# Editing a minibinder against a PAS domain-containing protein

The target is a PAS domain-containing protein from Alphaproteobacteria.

Target sequence: MSLPPERPWPERSWTEPTDDSIVAAADAILAAREEVPASDVQAISECVVRIAWVPGSASVSDEKLAFLLDYWRGLGEGQKDGVPLAAQVDGIDLVPALGNIMLLDVERDGFDARYRLYGTKVASKAGRDWTGWLVSEMGRVTRTPATLLYRAGYLAVYRRMMPLFTEHNSPPWTSAEAWRRLILPLADDQGRCTRLLVGNVDIGHRLLTAEQIEEQQRRLRPDD

Starting binder: GFADRELEEEDFDELEAFLEDSYEEKMAFFKALGDERLQERARDRKAFLKEAISLLRAAFRSSPDEAFRSLVSEALYEVYMIIAI

This is the structural model for those sequences.
Amino acid sequence: MSLPPERPWPERSWTEPTDDSIVAAADAILAAREEVPASDVQAISECVVRIAWVPGSASVSDEKLAFLLDYWRGLGEGQKDGVPLAAQVDGIDLVPALGNIMLLDVERDGFDARYRLYGTKVASKAGRDWTGWLVSEMGRVTRTPATLLYRAGYLAVYRRMMPLFTEHNSPPWTSAEAWRRLILPLADDQGRCTRLLVGNVDIGHRLLTAEQIEEQQRRLRPDD
Amino acid sequence: GFADRELEEEDFDELEAFLEDSYEEKMAFFKALGDERLQERARDRKAFLKEAISLLRAAFRSSPDEAFRSLVSEALYEVYMIIAI
């Protein structure tokens, strides 16, 4: 019996998330006040390291993610439930983290989202810029188990309207070894979550073999 | 995205139009909220970004070199990202 890899990645065939599986995963996240229990984290996927609601900037160690949380909180002062309006966010203010930002438009009442902006450092490490794509469509192209985490995390944030932190390991065919993500809700003038401001920071660096590069190219082709 | 293609003059015109539309929406939103400070900030920031696009257009016109124009394209894409937020 071999020991598990240092950064587990599931070897199974991909199964597309259903609305029921997304709700079940999101409900597990919503049941936690702060840290999601390890058993619930692992039930989403072996690649998931941690899921936690973020009560303060001291709990977010990455400088860019902490910057984004502080910015979000500052904008939220005086707003309903401390949640900024999407219109308050200004790209000039975000320059320090710009390459690590994703901006998503919420769709299907939180069950999906569309990448409006996909940071250049994220794209470089992930191997592709997904701007314009639904998270569900990206999942069908990449066929990665982390997709359930994204969909469930975005639904959980849509429903609770609080910052959520996630960390998951990368597939072996990508140059990032893991990803840390901070999901920040943004509201419209009616108080509905319509947009997500997401910081997404790569951890580590993997030099890819020719075989791994070929696998990445197969996984990232839009018409397969 | 701009980063995937060779630049043309039209790309700068399109980005200027996007800037105008995006910041008109921001200013109208802040006006409806009665927030004069944010209206003024949006106006000033629109002017700053318009100047940045103008400088990038001048850089584009100054050289046909592909490597140089690729750098201009990358910078223009960053301006697009700033506006799109």

Every structure and binding effect described here is computed, not measured.

## Glutamine in place of Arg45, glutamate in place of Ala84

This variant's predicted grip on the target is far looser than before. The binder's Arg45, in helix 2, forms salt bridges with target Asp90 and Asp93, while its Ala84 backbone, in helix 3, hydrogen-bonds to target Arg116. The variant cannot be placed reliably. Losing a positive charge beside the aspartates is a plausible cause, though either edit could contribute. The starting design remains the incumbent, the best so far and the base for further edits.

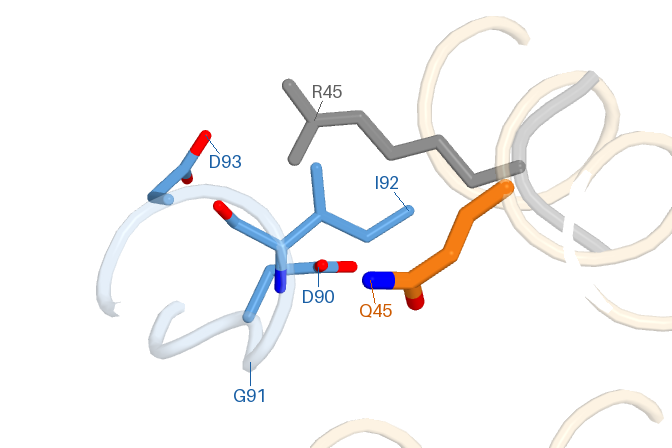
Glutamine (orange) in place of Arg45 (gray), overlaid on the incumbent's pose, with target Asp90, Ile92 and Asp93 (blue). Dashes in these pictures mark polar contacts in a single prediction; the text follows the consensus of the predictions, so the two can differ.

## Methionine in place of Phe18, histidine in place of Phe29

Introduced into helix 1, these edits are roughly neutral for predicted binding. Binder position 18 has no lasting contact before or after. Histidine keeps Phe29's packing against target Ala87 but loses target Leu85, and the binder's Arg45 gives up its salt bridge to target Asp93. These losses appear tolerable here, and the incumbent stays.

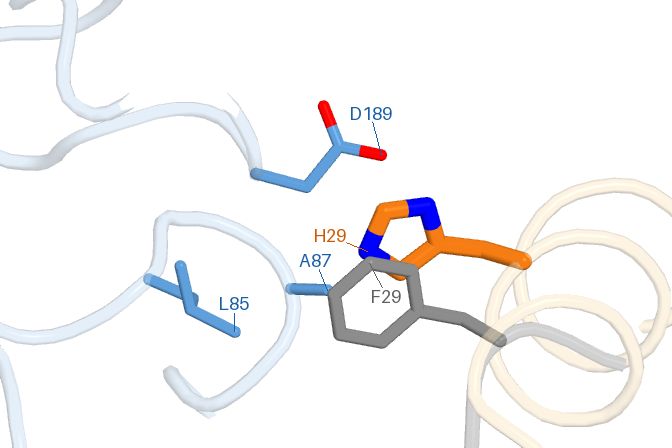
Histidine in place of Phe29, with target Leu85, Ala87 and Asp189.

## Tryptophan in place of Phe29, asparagine in place of Arg41

The pair brings a large loss of predicted affinity and is dropped. No dependable bound arrangement emerges. Tryptophan may be too bulky where Phe29 meets target Leu85 and Ala87, and neutral asparagine cannot reproduce Arg41's salt bridge from helix 2 to target Asp93. Their effects cannot be separated.

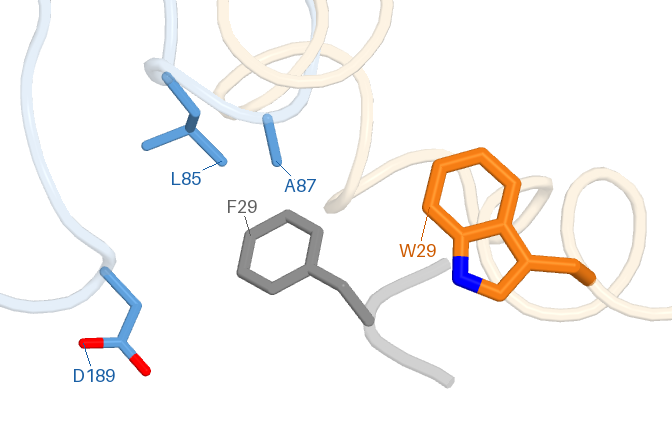
Tryptophan in place of Phe29, overlaid on the incumbent's pose, with target Leu85, Ala87 and Asp189.

## Methionine in place of Leu33, tryptophan in place of Ile85

The modelled grip is far looser, so the incumbent stands. The binder's Leu33 only grazes target Leu85, whereas its terminal Ile85 nestles among target Val89, Gly91, Leu94 and Leu117. A large indole ring may not fit there, although the variant's placement is too uncertain to confirm this.

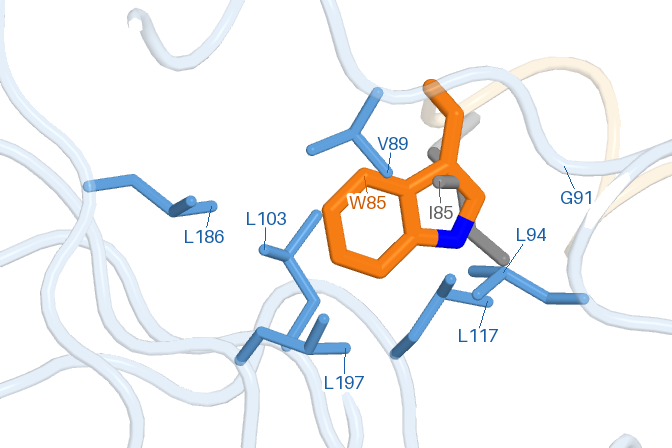
Tryptophan in place of Ile85, with target Val89, Gly91, Leu94, Leu103 and Leu117.

## Lysine in place of Arg41, glutamine in place of Met81, valine in place of Ile85

Together, these edits improve predicted binding, and the variant becomes the incumbent. Lysine preserves the salt bridge to target Asp93. Glutamine, in helix 3, keeps methionine's contact with target Leu117 and trades those with target Leu98 and Thr120 for a hydrogen bond to the target's Tyr118 backbone.

The smaller valine leaves target Leu117, adds target Asp90 and hydrogen-bonds through its backbone to target Arg195. The new polar contacts may explain the gain, but no edit earns sole credit.

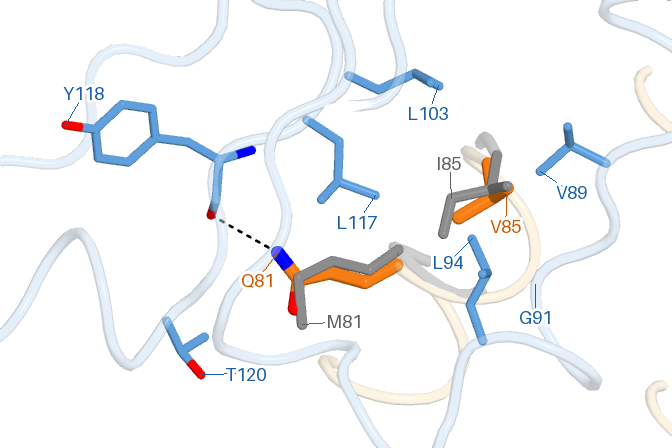
Valine in place of Ile85 and glutamine in place of Met81, with target Val89, Leu94, Leu117 and Tyr118.

## Phenylalanine in place of Tyr77, glutamine in place of Glu78

Predicted affinity falls steeply, and neither helix 3 edit is kept. The binder's Glu78 scarcely reaches target Leu98, but its Tyr77 rests on target Thr120 and hydrogen-bonds to target Asp129. Phenylalanine lacks the hydroxyl for that bond, a likely cost, though the variant has no trustworthy pose to inspect.

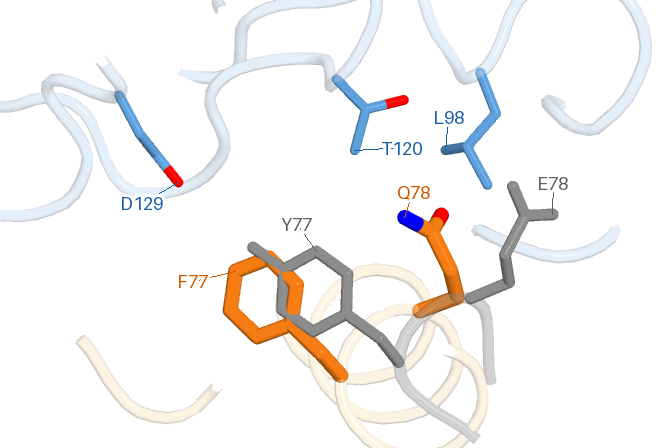
Phenylalanine in place of Tyr77 and glutamine in place of Glu78, with target Leu98, Thr120 and Asp129.

## Tyrosine in place of Phe29, phenylalanine in place of Glu78

This variant's computed grip is tighter, making it the new incumbent. Tyrosine retains the ring's packing and adds a hydrogen bond to the target's Asp189 backbone. Where glutamate hardly made contact, phenylalanine lies against target Val95 and Leu98, a hydrophobic patch that should suit a ring better than a charge. Either edit could supply the gain.

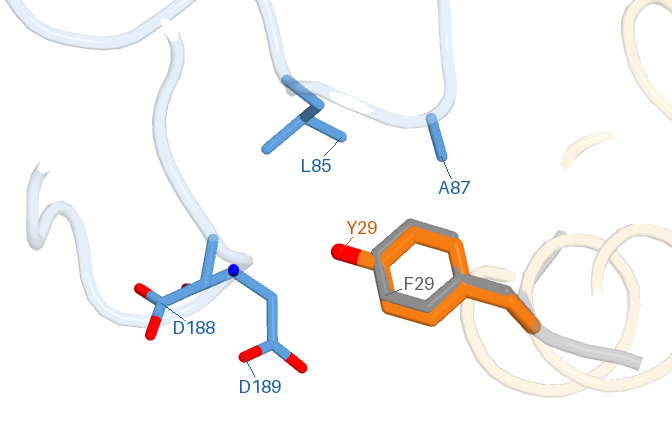
Tyrosine in place of Phe29, with target Leu85, Ala87, Asp188 and Asp189.

## Asparagine in place of Tyr29, leucine in place of Ile82

In this binder, the pair is a setback for predicted binding and is discarded. Asparagine merely brushes target Ala87, losing tyrosine's packing and hydrogen bond. Leucine, branched differently from isoleucine, stays on target Gly91 but exchanges target Ile92 and Val95 for Leu98. Both edits may worsen the fit.

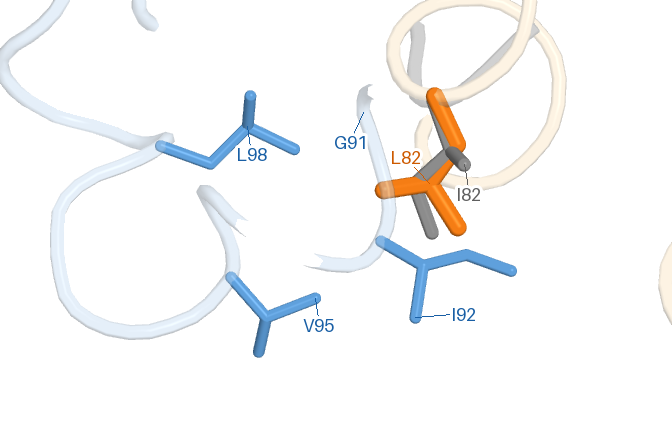
Leucine in place of Ile82, with target Gly91, Ile92, Val95 and Leu98.

## Histidine in place of Arg45, alanine in place of Ser73

The variant loses predicted affinity, leaving the incumbent unchanged. Binder position 73 makes no consistent contact either way. Histidine still meets target Ile92 and hydrogen-bonds to target Asp90, but arginine's salt bridges disappear. New polar contacts from binder Tyr23 and Lys26 to target Asp90 apparently cannot compensate.

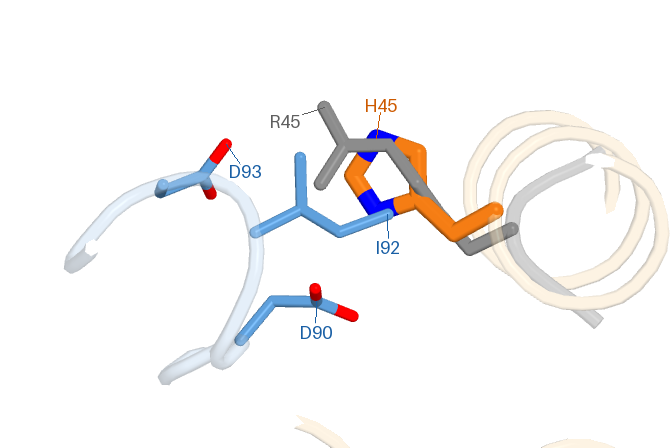
Histidine in place of Arg45, with target Asp90, Ile92 and Asp93.

## Phenylalanine in place of Tyr23, tyrosine in place of Arg45

The expected grip is far looser, and the incumbent holds. Binder position 23 loses its faint contact with target Asp90. The new tyrosine covers target Ile92 without pairing with the aspartates, suggesting that packing alone is insufficient here. The binder's Gln81 also loses its hydrogen bond.

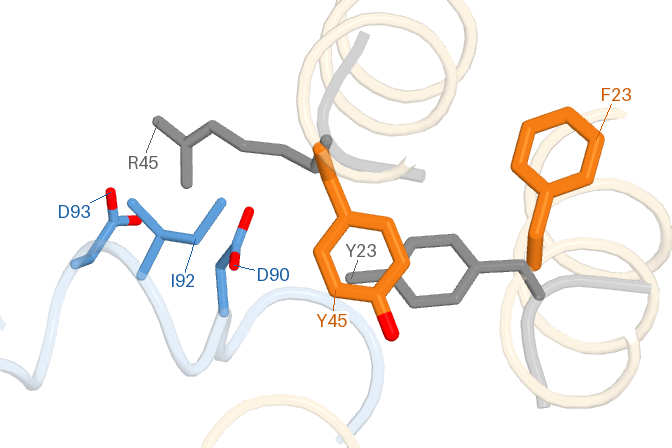
Tyrosine in place of Arg45 and phenylalanine in place of Tyr23, with target Asp90, Ile92 and Asp93.

## Arginine in place of Lys26, lysine in place of Arg45, serine in place of Gln81

Combined, these edits are a major setback for modelled binding and are not kept. Binder position 26, previously marginal, gains hydrogen bonds to the target backbone at Ala87 and Val89. However, the new lysine pairs only with target Asp90, losing target Asp93 and Ile92, and short serine loses the bond to target Tyr118. Positive charge alone may not replace arginine's broad guanidinium group.

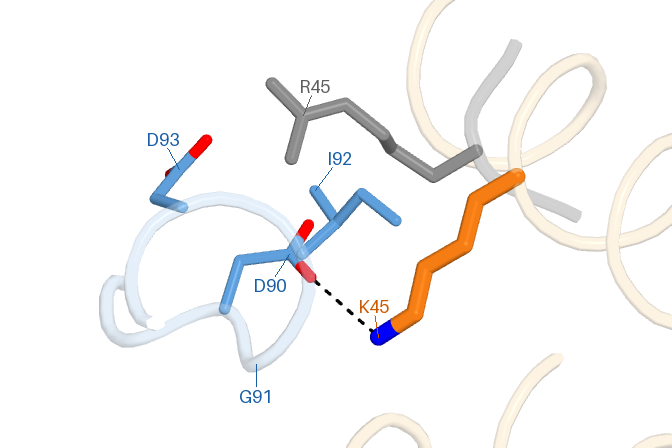
Lysine in place of Arg45, with target Asp90, Ile92 and Asp93.

## Isoleucine in place of Leu38, glutamate in place of Ile82

The result is a large loss of predicted affinity, so the incumbent stays. The binder's Leu38 has no stable target contact, while its Ile82 sits against target Gly91, Ile92 and Val95. Burying a carboxylate on that nonpolar surface is probably costly, though no convincing complex emerges to show it.

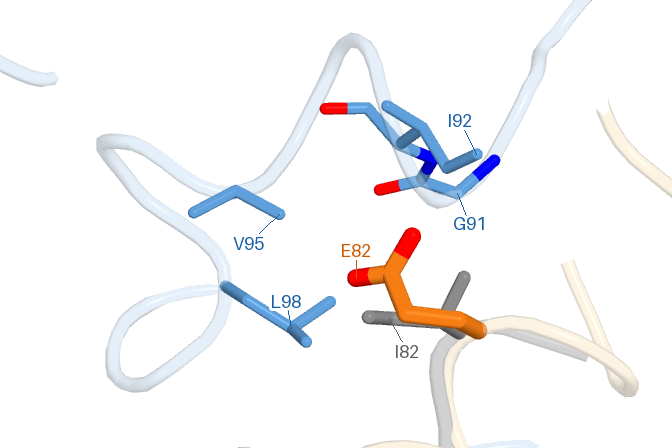
Glutamate in place of Ile82, overlaid on the incumbent's pose, with target Gly91, Ile92, Val95 and Leu98.

## Tyrosine in place of Phe30, glutamine in place of Arg45, valine in place of Leu49

This variant's predicted grip is looser, and it is set aside. Tyrosine only skims target Ala87, where phenylalanine packed. Glutamine offers a hydrogen bond to target Asp90 instead of salt bridges, and the shorter valine no longer reaches target Ile92. Any of these losses could matter.

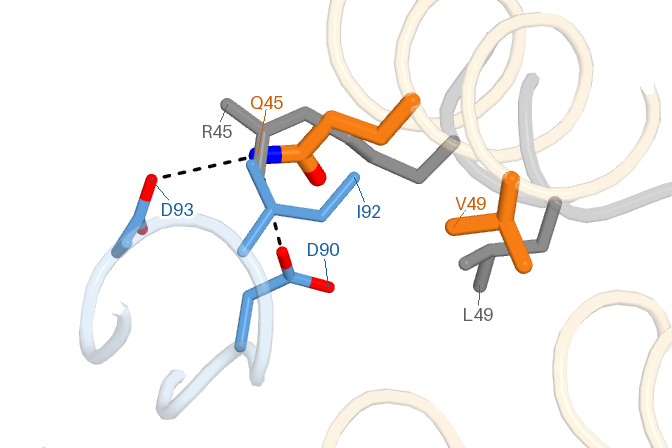
Glutamine in place of Arg45 and valine in place of Leu49, with target Asp90, Ile92 and Asp93.

## Asparagine in place of Tyr23, histidine in place of Tyr29, phenylalanine in place of Leu49

Introduced together, these edits set predicted binding back severely and are dropped. Asparagine loses a marginal contact, histidine keeps only target Ala87, and phenylalanine still meets target Ile92. The binder's Arg45 loses its salt bridge to target Asp90. Since histidine at binder position 29 was tolerated earlier, that indirect disruption may matter more.

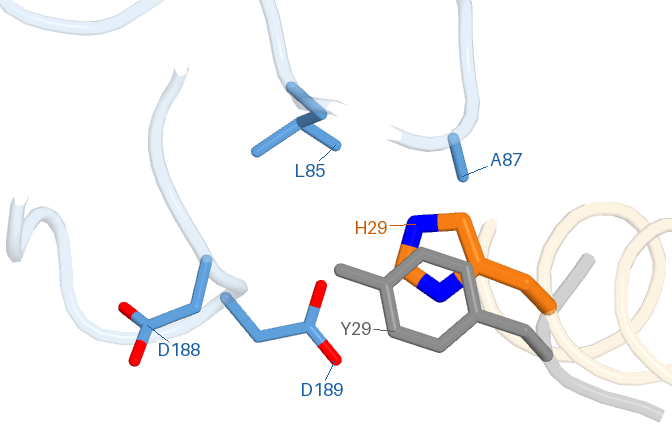
Histidine in place of Tyr29, with target Leu85, Ala87 and Asp189.

## Arginine in place of Glu8, isoleucine in place of Val85

Computed affinity drops, and the incumbent remains. Binder position 8, in a loop, has no persistent contact in either form. Isoleucine regains target Leu117 but leaves target Asp90, and the binder's Ala84 loses its backbone bond to target Arg116. The extra bulk may shift the binder's end, although the charge reversal could also contribute.

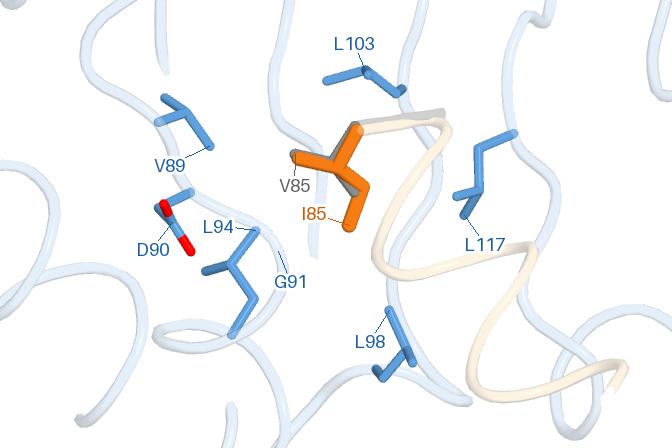
Isoleucine in place of Val85, with target Val89, Asp90, Leu94 and Leu117.

## Aspartate in place of Phe30, aspartate in place of Phe78, methionine in place of Gln81

The modelled grip is far looser, so nothing carries forward. The aspartates hardly reach surfaces the rings covered: target Ala87 for binder position 30, and target Val95 and Leu98 for position 78. Methionine adds packing but forfeits the bond to the target's Tyr118 backbone. Small, charged side chains seem poorly suited to these nonpolar patches.

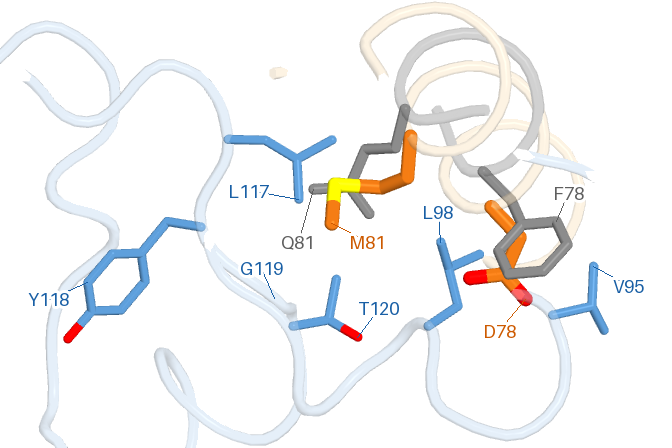
Methionine in place of Gln81 and aspartate in place of Phe78, with target Val95, Leu98, Leu117 and Tyr118.

## Arginine in place of Ala32, glutamine in place of Leu71

In this binder, the pair improves predicted binding and becomes part of the incumbent. Neither position, in helices 1 and 3 respectively, touches the target consistently before or after. The contacts do not explain this gain.

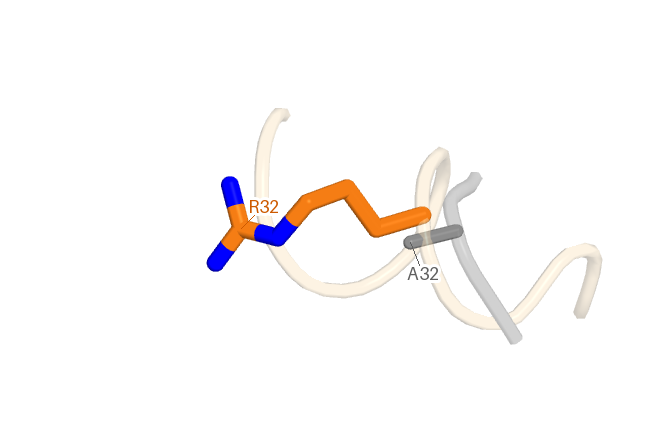
Arginine in place of Ala32, with no target residue near enough to draw.

## Valine in place of Tyr29, leucine in place of Ala42

Predicted affinity is about level, so the incumbent stays. Binder position 42 remains without a regular contact. Valine keeps target Ala87 but loses the bond to the target's Asp189 backbone. Meanwhile, binder Arg32 forms a salt bridge with that aspartate and binder Lys26 bonds to the target's Val89 backbone, perhaps offsetting the loss.

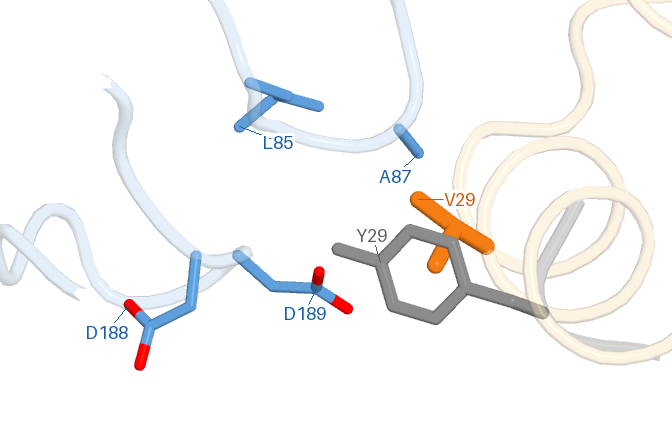
Valine in place of Tyr29, with target Leu85, Ala87 and Asp189.

## The final design

Best overall sequence: GFADRELEEEDFDELEAFLEDSYEEKMAYFKRLGDERLQEKARDRKAFLKEAISLLRAAFRSSPDEAFRSQVSEALYFVYQIIAV

This binder carries forward Tyr29, Arg32, Lys41, Gln71, Phe78, Gln81 and Val85. Its predicted binding is far better than the starting design's, and its interface is modelled with confidence.

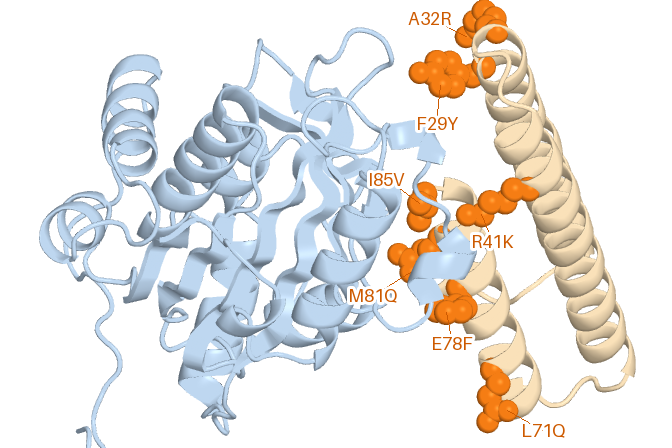
The final complex, with the target pale blue, the binder pale orange and side chains that differ from the start as orange spheres.

## What this target wants

Because edits came in groups, preferences at single positions are inferences. The predictions favor positive charge facing target Asp90 and Asp93: lysine or arginine at binder position 41, and specifically arginine at 45, where every variant with a replacement fares worse.

They also favor hydrophobic cover, with binder Phe30 on target Ala87, binder Phe48, Leu49 and Ile82 around target Ile92, and binder Phe78 on target Val95 and Leu98. Compact valine appears to suit binder position 85. Hydrogen bonds complete the interface, joining binder Tyr77 to target Asp129, binder Gln81 to the target's Tyr118 backbone, and the binder's Ala84 backbone to target Arg116. Binder position 29 seems more forgiving, provided it still packs against target Ala87.

The predictions disfavor acidic side chains at binder positions 30, 78 and 82, extra bulk at 85, removing the hydroxyl at 77, and giving up the arginine at 45.